# Mutating a minibinder against immunity protein Imm1

The target was immunity protein Imm1 from Actinomycetes.

Target sequence: MSSPVHHLTVIRYPADRPGDTVVTVEPTWDDVAAAVSRLDDHEFPIVELSCTEHDDDEALLVIGGRGRYALTQSVPGWQFSDPSRPDREVRLWTSDQGYFCTEREIITDLGLVLRIVEEFYRTGSYDGLDRFAGVADDSEVTP

Starting minibinder: MKKRRYMKFFFNLDDERDRDLLEWFLKKALRAASSNSSVSASIYHFSDDGRDYAVLKIEREED

The two are predicted to dock like this:
């Protein structure tokens, strides 16, 4: 029943009207998965999962969409990174604004994004998320 | 265990939506900085082609 995630925030950025922020209190996993799957690097560029109502240090941001996703703590701290990838700067949701990161921090597979987000949803912790950062290195079968 | 040192966001200050989002992130950064001396935030303003932009940079110092 319980999840450490207390708030799901969806930022909406429509082209032809004022943007808004939608907060779901005590979201279900289905609520979270739907919000993350809706990310499109354009109208829906950002989803946030917060463990506390009043503490921004324990939030996870999912930024991007359309096959380019970054997962990062809401202030500098944990972030997804694959050090085998190029250290070239890129920017997500690139119209007149954006989030700066590198190709190391980009996940292209929504399925992997959802696995990482689900782990955070169930634990409220960045511990253990580093196992996903080594996924490319773990692709080989060990005899 | 690669520690993240900074985050950067780019905003168009002529756009009300960007100003609202900047305020949202800045409030989060300021709350973090007020409770954690290793976190800091700065805003750079610049003009390009007659338009105003801001870069929000949030940093965490290495231990």
């Amino acid at each position: 029943m319980s999840s450490p995630v207390h708030h799901l925030t969806v930022i909406r950025y429509p082209a032809d009207r004022p943007g808004d922020t939608v907060v779901t209190v005590e979201p279900t996993w289905d609520d979270v998965a739907a919000a993350v799957s809706r990310l499109d690097d354009h109208e829906f560029p950002i989803v946030e999962l917060s463990c506390t109502e009043h503490d921004d240090d324990e939030a996870l941001l999912v930024i991007g969409g359309r096959g380019r996703y970054a997962l990062t703590q809401s202030v500098p701290g944990w972030q997804f990174s694959d050090p085998s990838r190029p250290d070239r700067e890129v920017r997500l949701w690139t119209s007149d604004q954006g989030y700066f990161c590198t190709e190391r921090e980009i996940i292209t597979d929504l399925g992997l994004v959802l696995r990482i987000v689900e782990e955070f949803y169930r634990t409220g912790s960045y511990d253990g998320l580093d196992r996903f950062a080594g996924v490319a290195d773990d692709s080989e079968v060990t005899p | 265990m690669k520690k993240r040192r900074y985050m950067k966001f780019f905003f168009n200050l002529d756009d009300e939506r960007d100003r609202d989002l900047l305020e949202w992130f800045l409030k989060k950064a300021l709350r973090a900085a007020s409770s954690n001396s290793s976190v800091s935030a700065s805003i750079y303003h610049f003009s390009d082609d007659g338009r105003d932009y801001a870069v929000l940079k949030i940093e965490r110092e290495e231990d």

Every structure and binding outcome here was predicted by computer, and none was measured.

## p.Tyr6Arg + p.Phe10Lys

In the binder's first strand, Tyr6 grazed target Pro76. Phe10 lay against target Asp96, Gln97 and Phe100, with a backbone hydrogen bond to Gly98. Predicted binding improved, and this variant became the template for further mutations. Arg6 still only brushed Pro76, while Lys10 kept everything except the Asp96 contact. Added positive charge may have suited this acidic target, though neither mutation was tested alone.

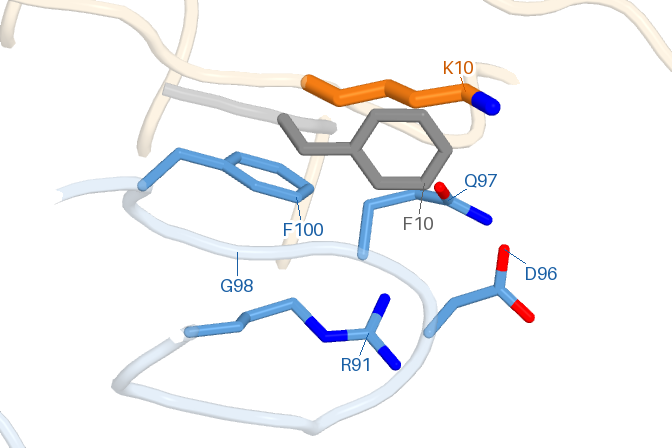
Binder p.Phe10Lys near target Gln97, Gly98 and Phe100, with the old side chain gray, the new one orange and target residues blue. Throughout, dashed lines are the polar contacts of just the one model drawn; the text follows the consensus of the predictions, so the two can differ.

## p.Asp15Asn + p.Glu62Val

Binder Asp15, in a loop, skimmed target Asp96, and third-strand Glu62 had no stable partner. Predicted affinity rose, making this the new template. Asn15 and Val62 only grazed target Asp96 and Gly77, respectively, but binder Arg6 gained a backbone hydrogen bond to target Gln79. Shedding two negative charges plausibly eased repulsion.

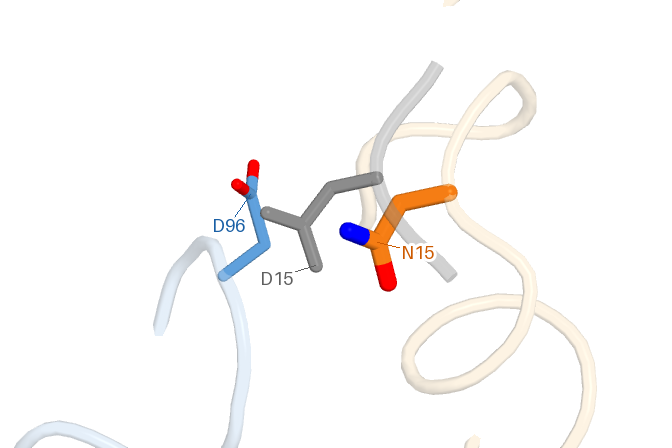
Binder p.Asp15Asn beside target Asp96.

## p.Lys28Ile

Lys28, on the binder's helix, formed salt bridges with target Glu48 and Asp55. The variant underperformed in silico and was dropped. Ile28 rested against target Asp55 and Asp57, but a hydrocarbon side chain cannot pair with carboxylates, which probably explained the loss.

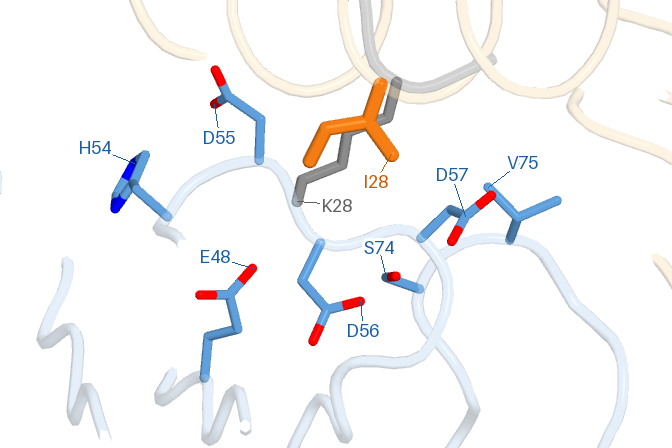
Binder p.Lys28Ile among target Glu48, Asp55, Asp56 and Asp57.

## p.Lys10Ser + p.Val39Glu

Binder Lys10 touched target Gln97 and Phe100, while second-strand Val39 met target Val75. Together, the mutations were predicted to be harmful. Ser10 kept the backbone bond and Phe100 contact but lost Gln97. Glu39 stayed against Val75, putting a charge beside a nonpolar group, a possible but unproven cause.

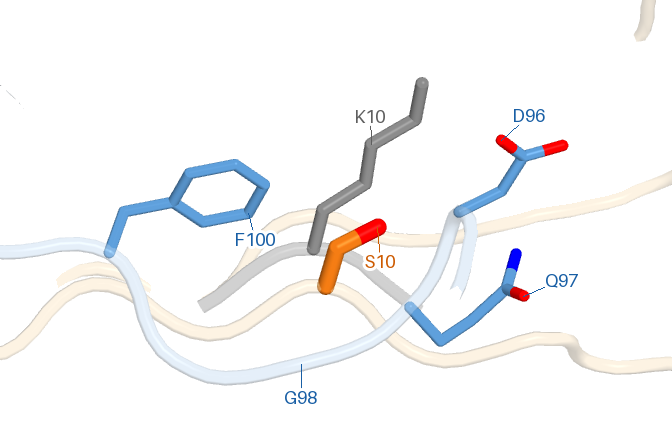
Binder p.Lys10Ser near target Gln97, Gly98 and Phe100.

## p.Phe9Ile

Phe9, in the binder's first strand, leaned on target Tyr99. Predicted binding was reduced. Ile9 still reached Tyr99, but binder Arg5 and Arg6 lost their hold on target Gln79. A branched side chain may have seated the strand less well than a flat ring.

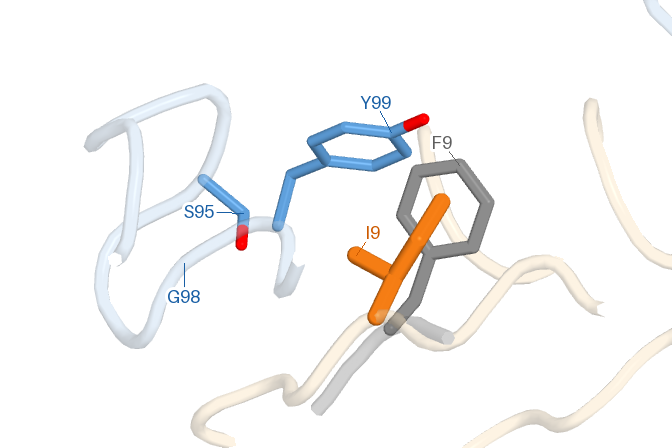
Binder p.Phe9Ile beside target Gly98 and Tyr99.

## p.Lys10Ala

This mutation trimmed the binder lysine lying along target Gln97 and Phe100. It was predicted to be harmless, and the template kept Lys10. Ala10 preserved the Phe100 contact and the bond to target Gly98, suggesting that the backbone mattered most here. That also made Glu39 the likelier culprit in the Ser10 variant.

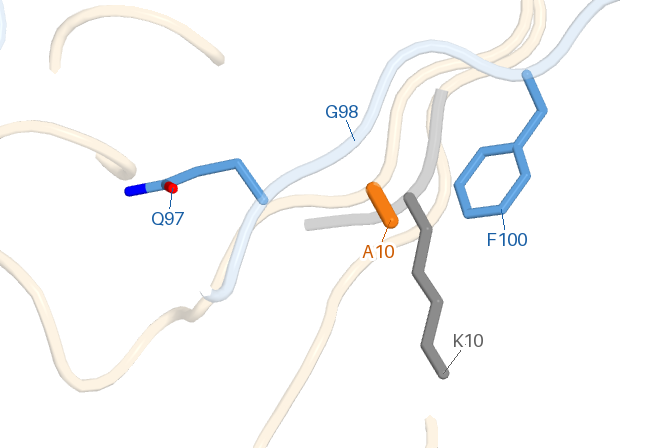
Binder p.Lys10Ala with target Gln97, Gly98 and Phe100.

## p.Phe11Ile

Further along the binder's strand, Phe11 made only glancing contact with target Gln97. Predicted affinity fell. Ile11 touched Gln97 just as lightly, so direct contacts offered no explanation. Binder Arg6 and Met7 lost target Gln79 and Thr72, respectively, hinting that the ring helped position the strand.

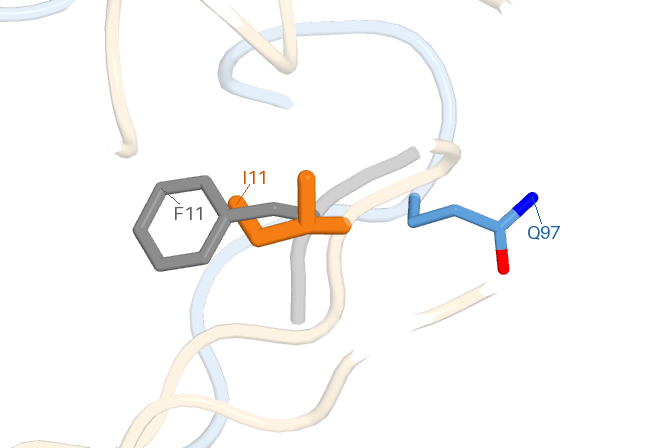
Binder p.Phe11Ile near target Gln97.

## p.Arg31Asp

Arg31, on the binder's helix, just reached target Asp55. The charge reversal was predicted to be harmful. Asp31 sat close to target Asp56, and repulsion from this acidic loop was the likely cost.

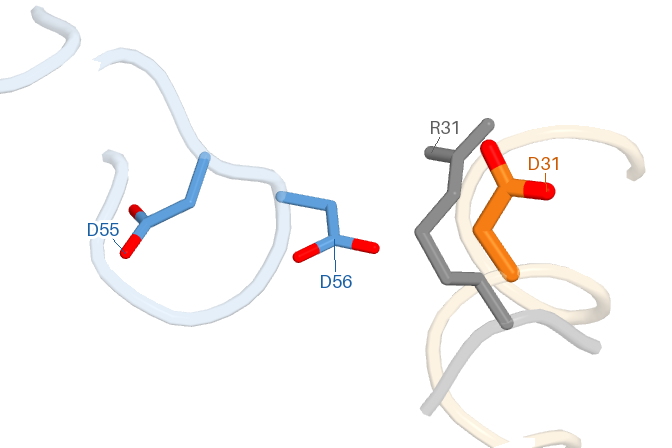
Binder p.Arg31Asp facing target Asp55 and Asp56.

## p.Met7Val

Met7, in the binder's first strand, nestled among target Thr72, Ser74, Pro76 and Tyr99. The variant outperformed the template in silico and replaced it. Val7 kept all but Ser74, and binder Phe9 now also reached target Ile46 and Trp93. Compact, strand-favoring valine may have let the strand settle more snugly.

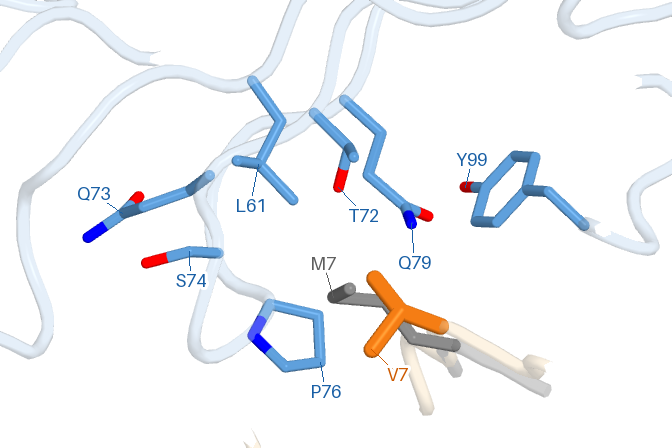
Binder p.Met7Val among target Thr72, Ser74, Pro76 and Tyr99.

## p.Arg6Glu + p.Phe25Ala

Binder Arg6 hydrogen-bonded through its backbone to target Gln79, and helical Phe25 covered target Leu61. Predicted affinity fell sharply. The variant could not be placed reliably on the target, leaving its contacts unknown. Either the added negative charge or the loss of a large hydrophobic group could have been responsible.

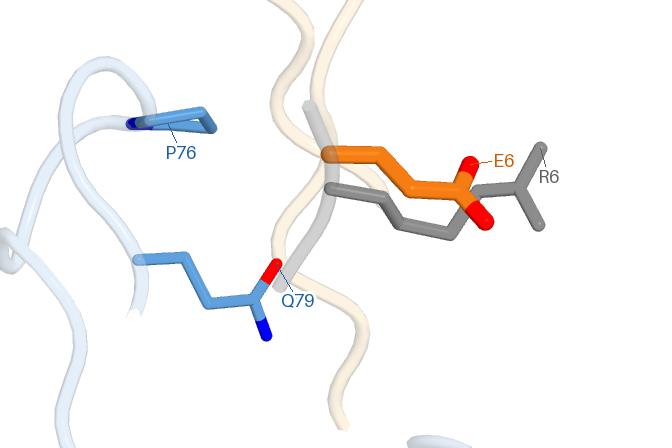
Binder p.Arg6Glu with target Pro76 and Gln79.

## p.Asn12Tyr

Asn12, late in the binder's first strand, formed a hydrogen bond with target Asp96. Predicted binding was greatly reduced. Tyr12 pressed against target Asp96 and Gln97 without that bond, and binder Phe9 lost target Ile46. This polar loop apparently preferred a small hydrogen-bond donor to a bulky ring.

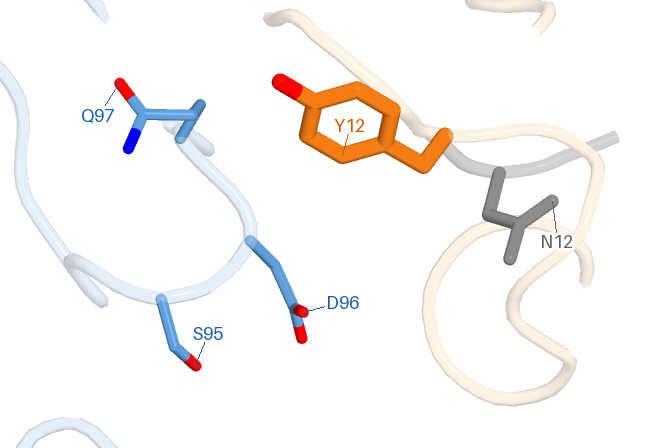
Binder p.Asn12Tyr beside target Asp96 and Gln97.

## p.Arg17Asp + p.Tyr53Phe

Arg17, on the binder's helix, touched target Tyr13 and Gly19 and hydrogen-bonded to Asp20 and Thr21. Third-strand Tyr53 hydrogen-bonded to target Asp96. Predicted binding was essentially unchanged, so the template stayed. Asp17 kept target Tyr13 and bonded to the Gly19 backbone, while Phe53 shifted to target Gln97. New contacts may have offset the lost ones, which included binder Phe9's with target Ile46 and Trp93.

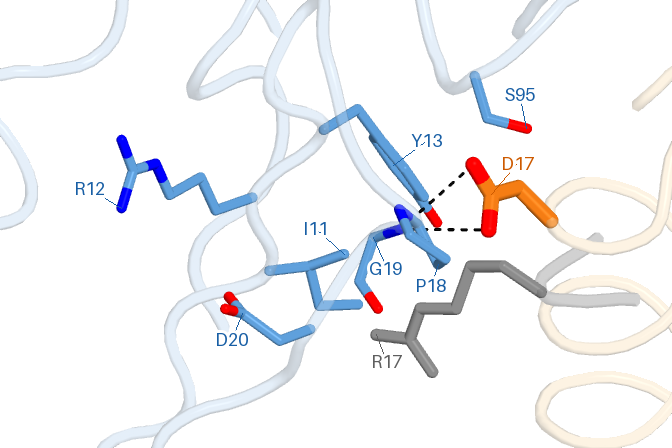
Binder p.Arg17Asp near target Tyr13, Pro18, Gly19 and Asp20.

## p.Phe9Leu

In this template, binder Phe9 sat among target Ile46, Ile63, Trp93 and Tyr99. The variant underperformed badly in silico. Leu9 retained only Tyr99, and binder Val7 and Phe11 lost target Thr72 and Trp93, respectively. Like isoleucine earlier, leucine seemed a poor substitute for the ring in this hydrophobic pocket.

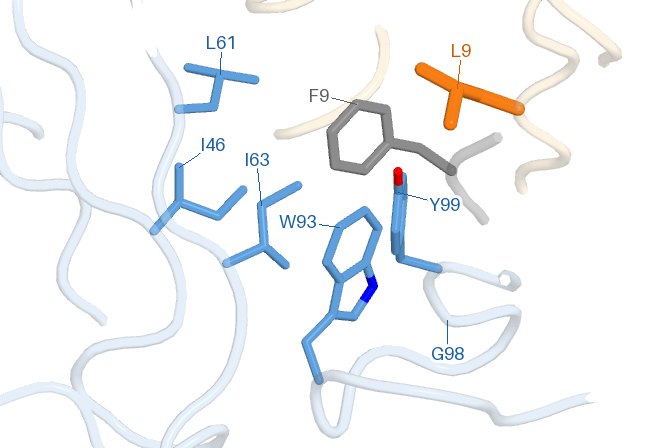
Binder p.Phe9Leu among target Ile46, Ile63, Trp93 and Tyr99.

## p.Arg5Gln + p.Arg31Lys

Binder Arg5 lay across target Pro76 and Gln79 and hydrogen-bonded to the Gly77 backbone, whereas Arg31 had no lasting contact. The pair was predicted to be very harmful. Gln5 touched only Gly77, and Lys31 brushed target Asp55. Position 5 lost both charge and contacts, making it the stronger suspect, although it was not tested alone.

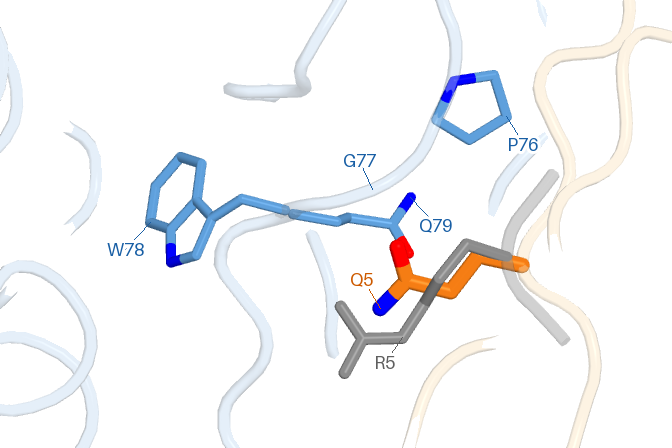
Binder p.Arg5Gln beside target Pro76, Gly77 and Gln79.

## p.Phe25His + p.Glu59His

Binder Phe25 rested on target Leu61, and third-strand Glu59 skimmed target Pro76. Predicted affinity dropped steeply. His59 remained marginal, while His25 made only faint contact with target Ile46 and Leu61. A smaller, polar ring probably covered this greasy patch poorly, though His59 could have contributed.

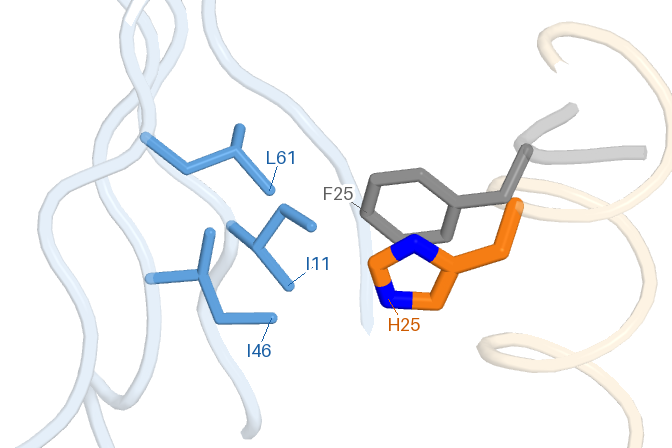
Binder p.Phe25His near target Ile11, Ile46 and Leu61.

## p.Leu21Asn + p.Ala32Leu

On the binder's helix, Leu21 met target Ile11 and Tyr13, and Ala32 sat against target Asp57 and Val75. Predicted binding was severely reduced, and no trustworthy binding arrangement emerged. Asparagine may have been too polar for the first site, leucine too large for the second, or both.

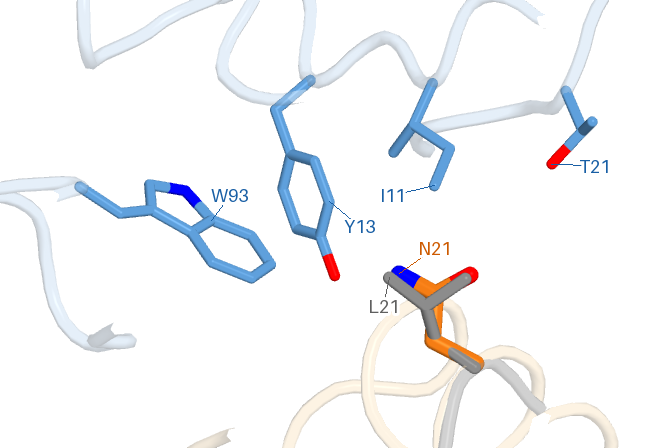
Binder p.Leu21Asn, superimposed on the template's pose, with target Ile11, Tyr13 and Trp93.

## p.Phe9Leu + p.Phe25Ile

Binder Phe9 occupied the pocket of target Ile46, Ile63, Trp93 and Tyr99, and Phe25 contacted target Leu61. Replacing both rings was predicted to be strongly harmful. Leu9 again held only Tyr99, and Ile25 found no consistent partner. Since p.Phe9Leu alone had caused a large predicted loss, the role of Ile25 remained unclear.

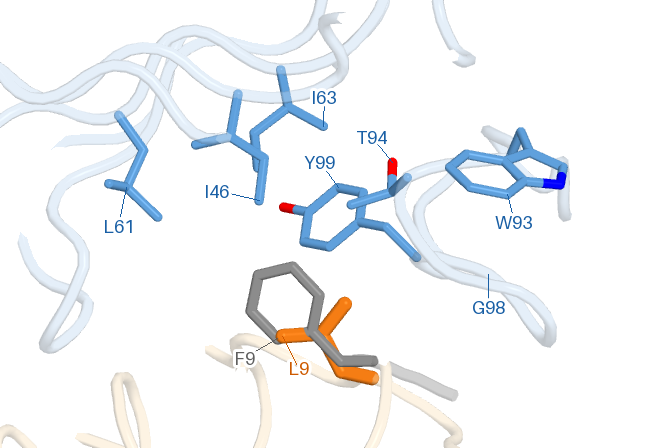
Binder p.Phe9Leu with target Ile46, Leu61, Ile63, Trp93 and Tyr99.

## The final design

The best design carried p.Tyr6Arg + p.Met7Val + p.Phe10Lys + p.Asp15Asn + p.Glu62Val. It far outperformed the starting minibinder in silico, and its interface was predicted with confidence.

Final sequence: MKKRRRVKFKFNLDNERDRDLLEWFLKKALRAASSNSSVSASIYHFSDDGRDYAVLKIEREVD

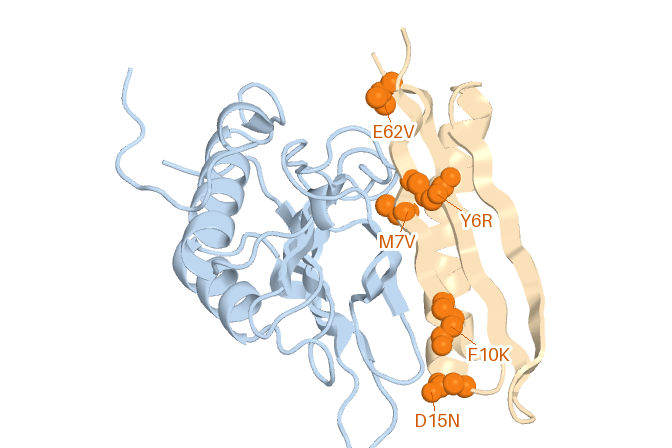
The final complex, with the target pale blue, the binder pale orange and side chains that differ from the start as orange spheres.

## What Imm1 wanted from a binder

The predictions favored a binder strand paired with the target through backbone hydrogen bonds, from binder Lys8 to target Phe100 and binder Lys10 to target Gly98. Along that strand, they preferred compact valine at position 7, phenylalanine at 9 and 11, and asparagine at 12 facing target Asp96. Position 10 tolerated alanine. Arg5, beside target Pro76 and Gln79, looked worth keeping, though it was only changed in a pair.

On the binder's helix, the models favored Lys28 against the target's acidic residues. Hydrophobic Leu21 and Phe25, covering target Ile11, Tyr13 and Leu61, and small Ala32 also appeared useful, again on evidence from paired mutations.

The changes to avoid, by these predictions, were aliphatic replacements for the strand's phenylalanines, a bulky ring at binder position 12, and lost positive or added negative charge near target Glu48, Asp55 and Asp56.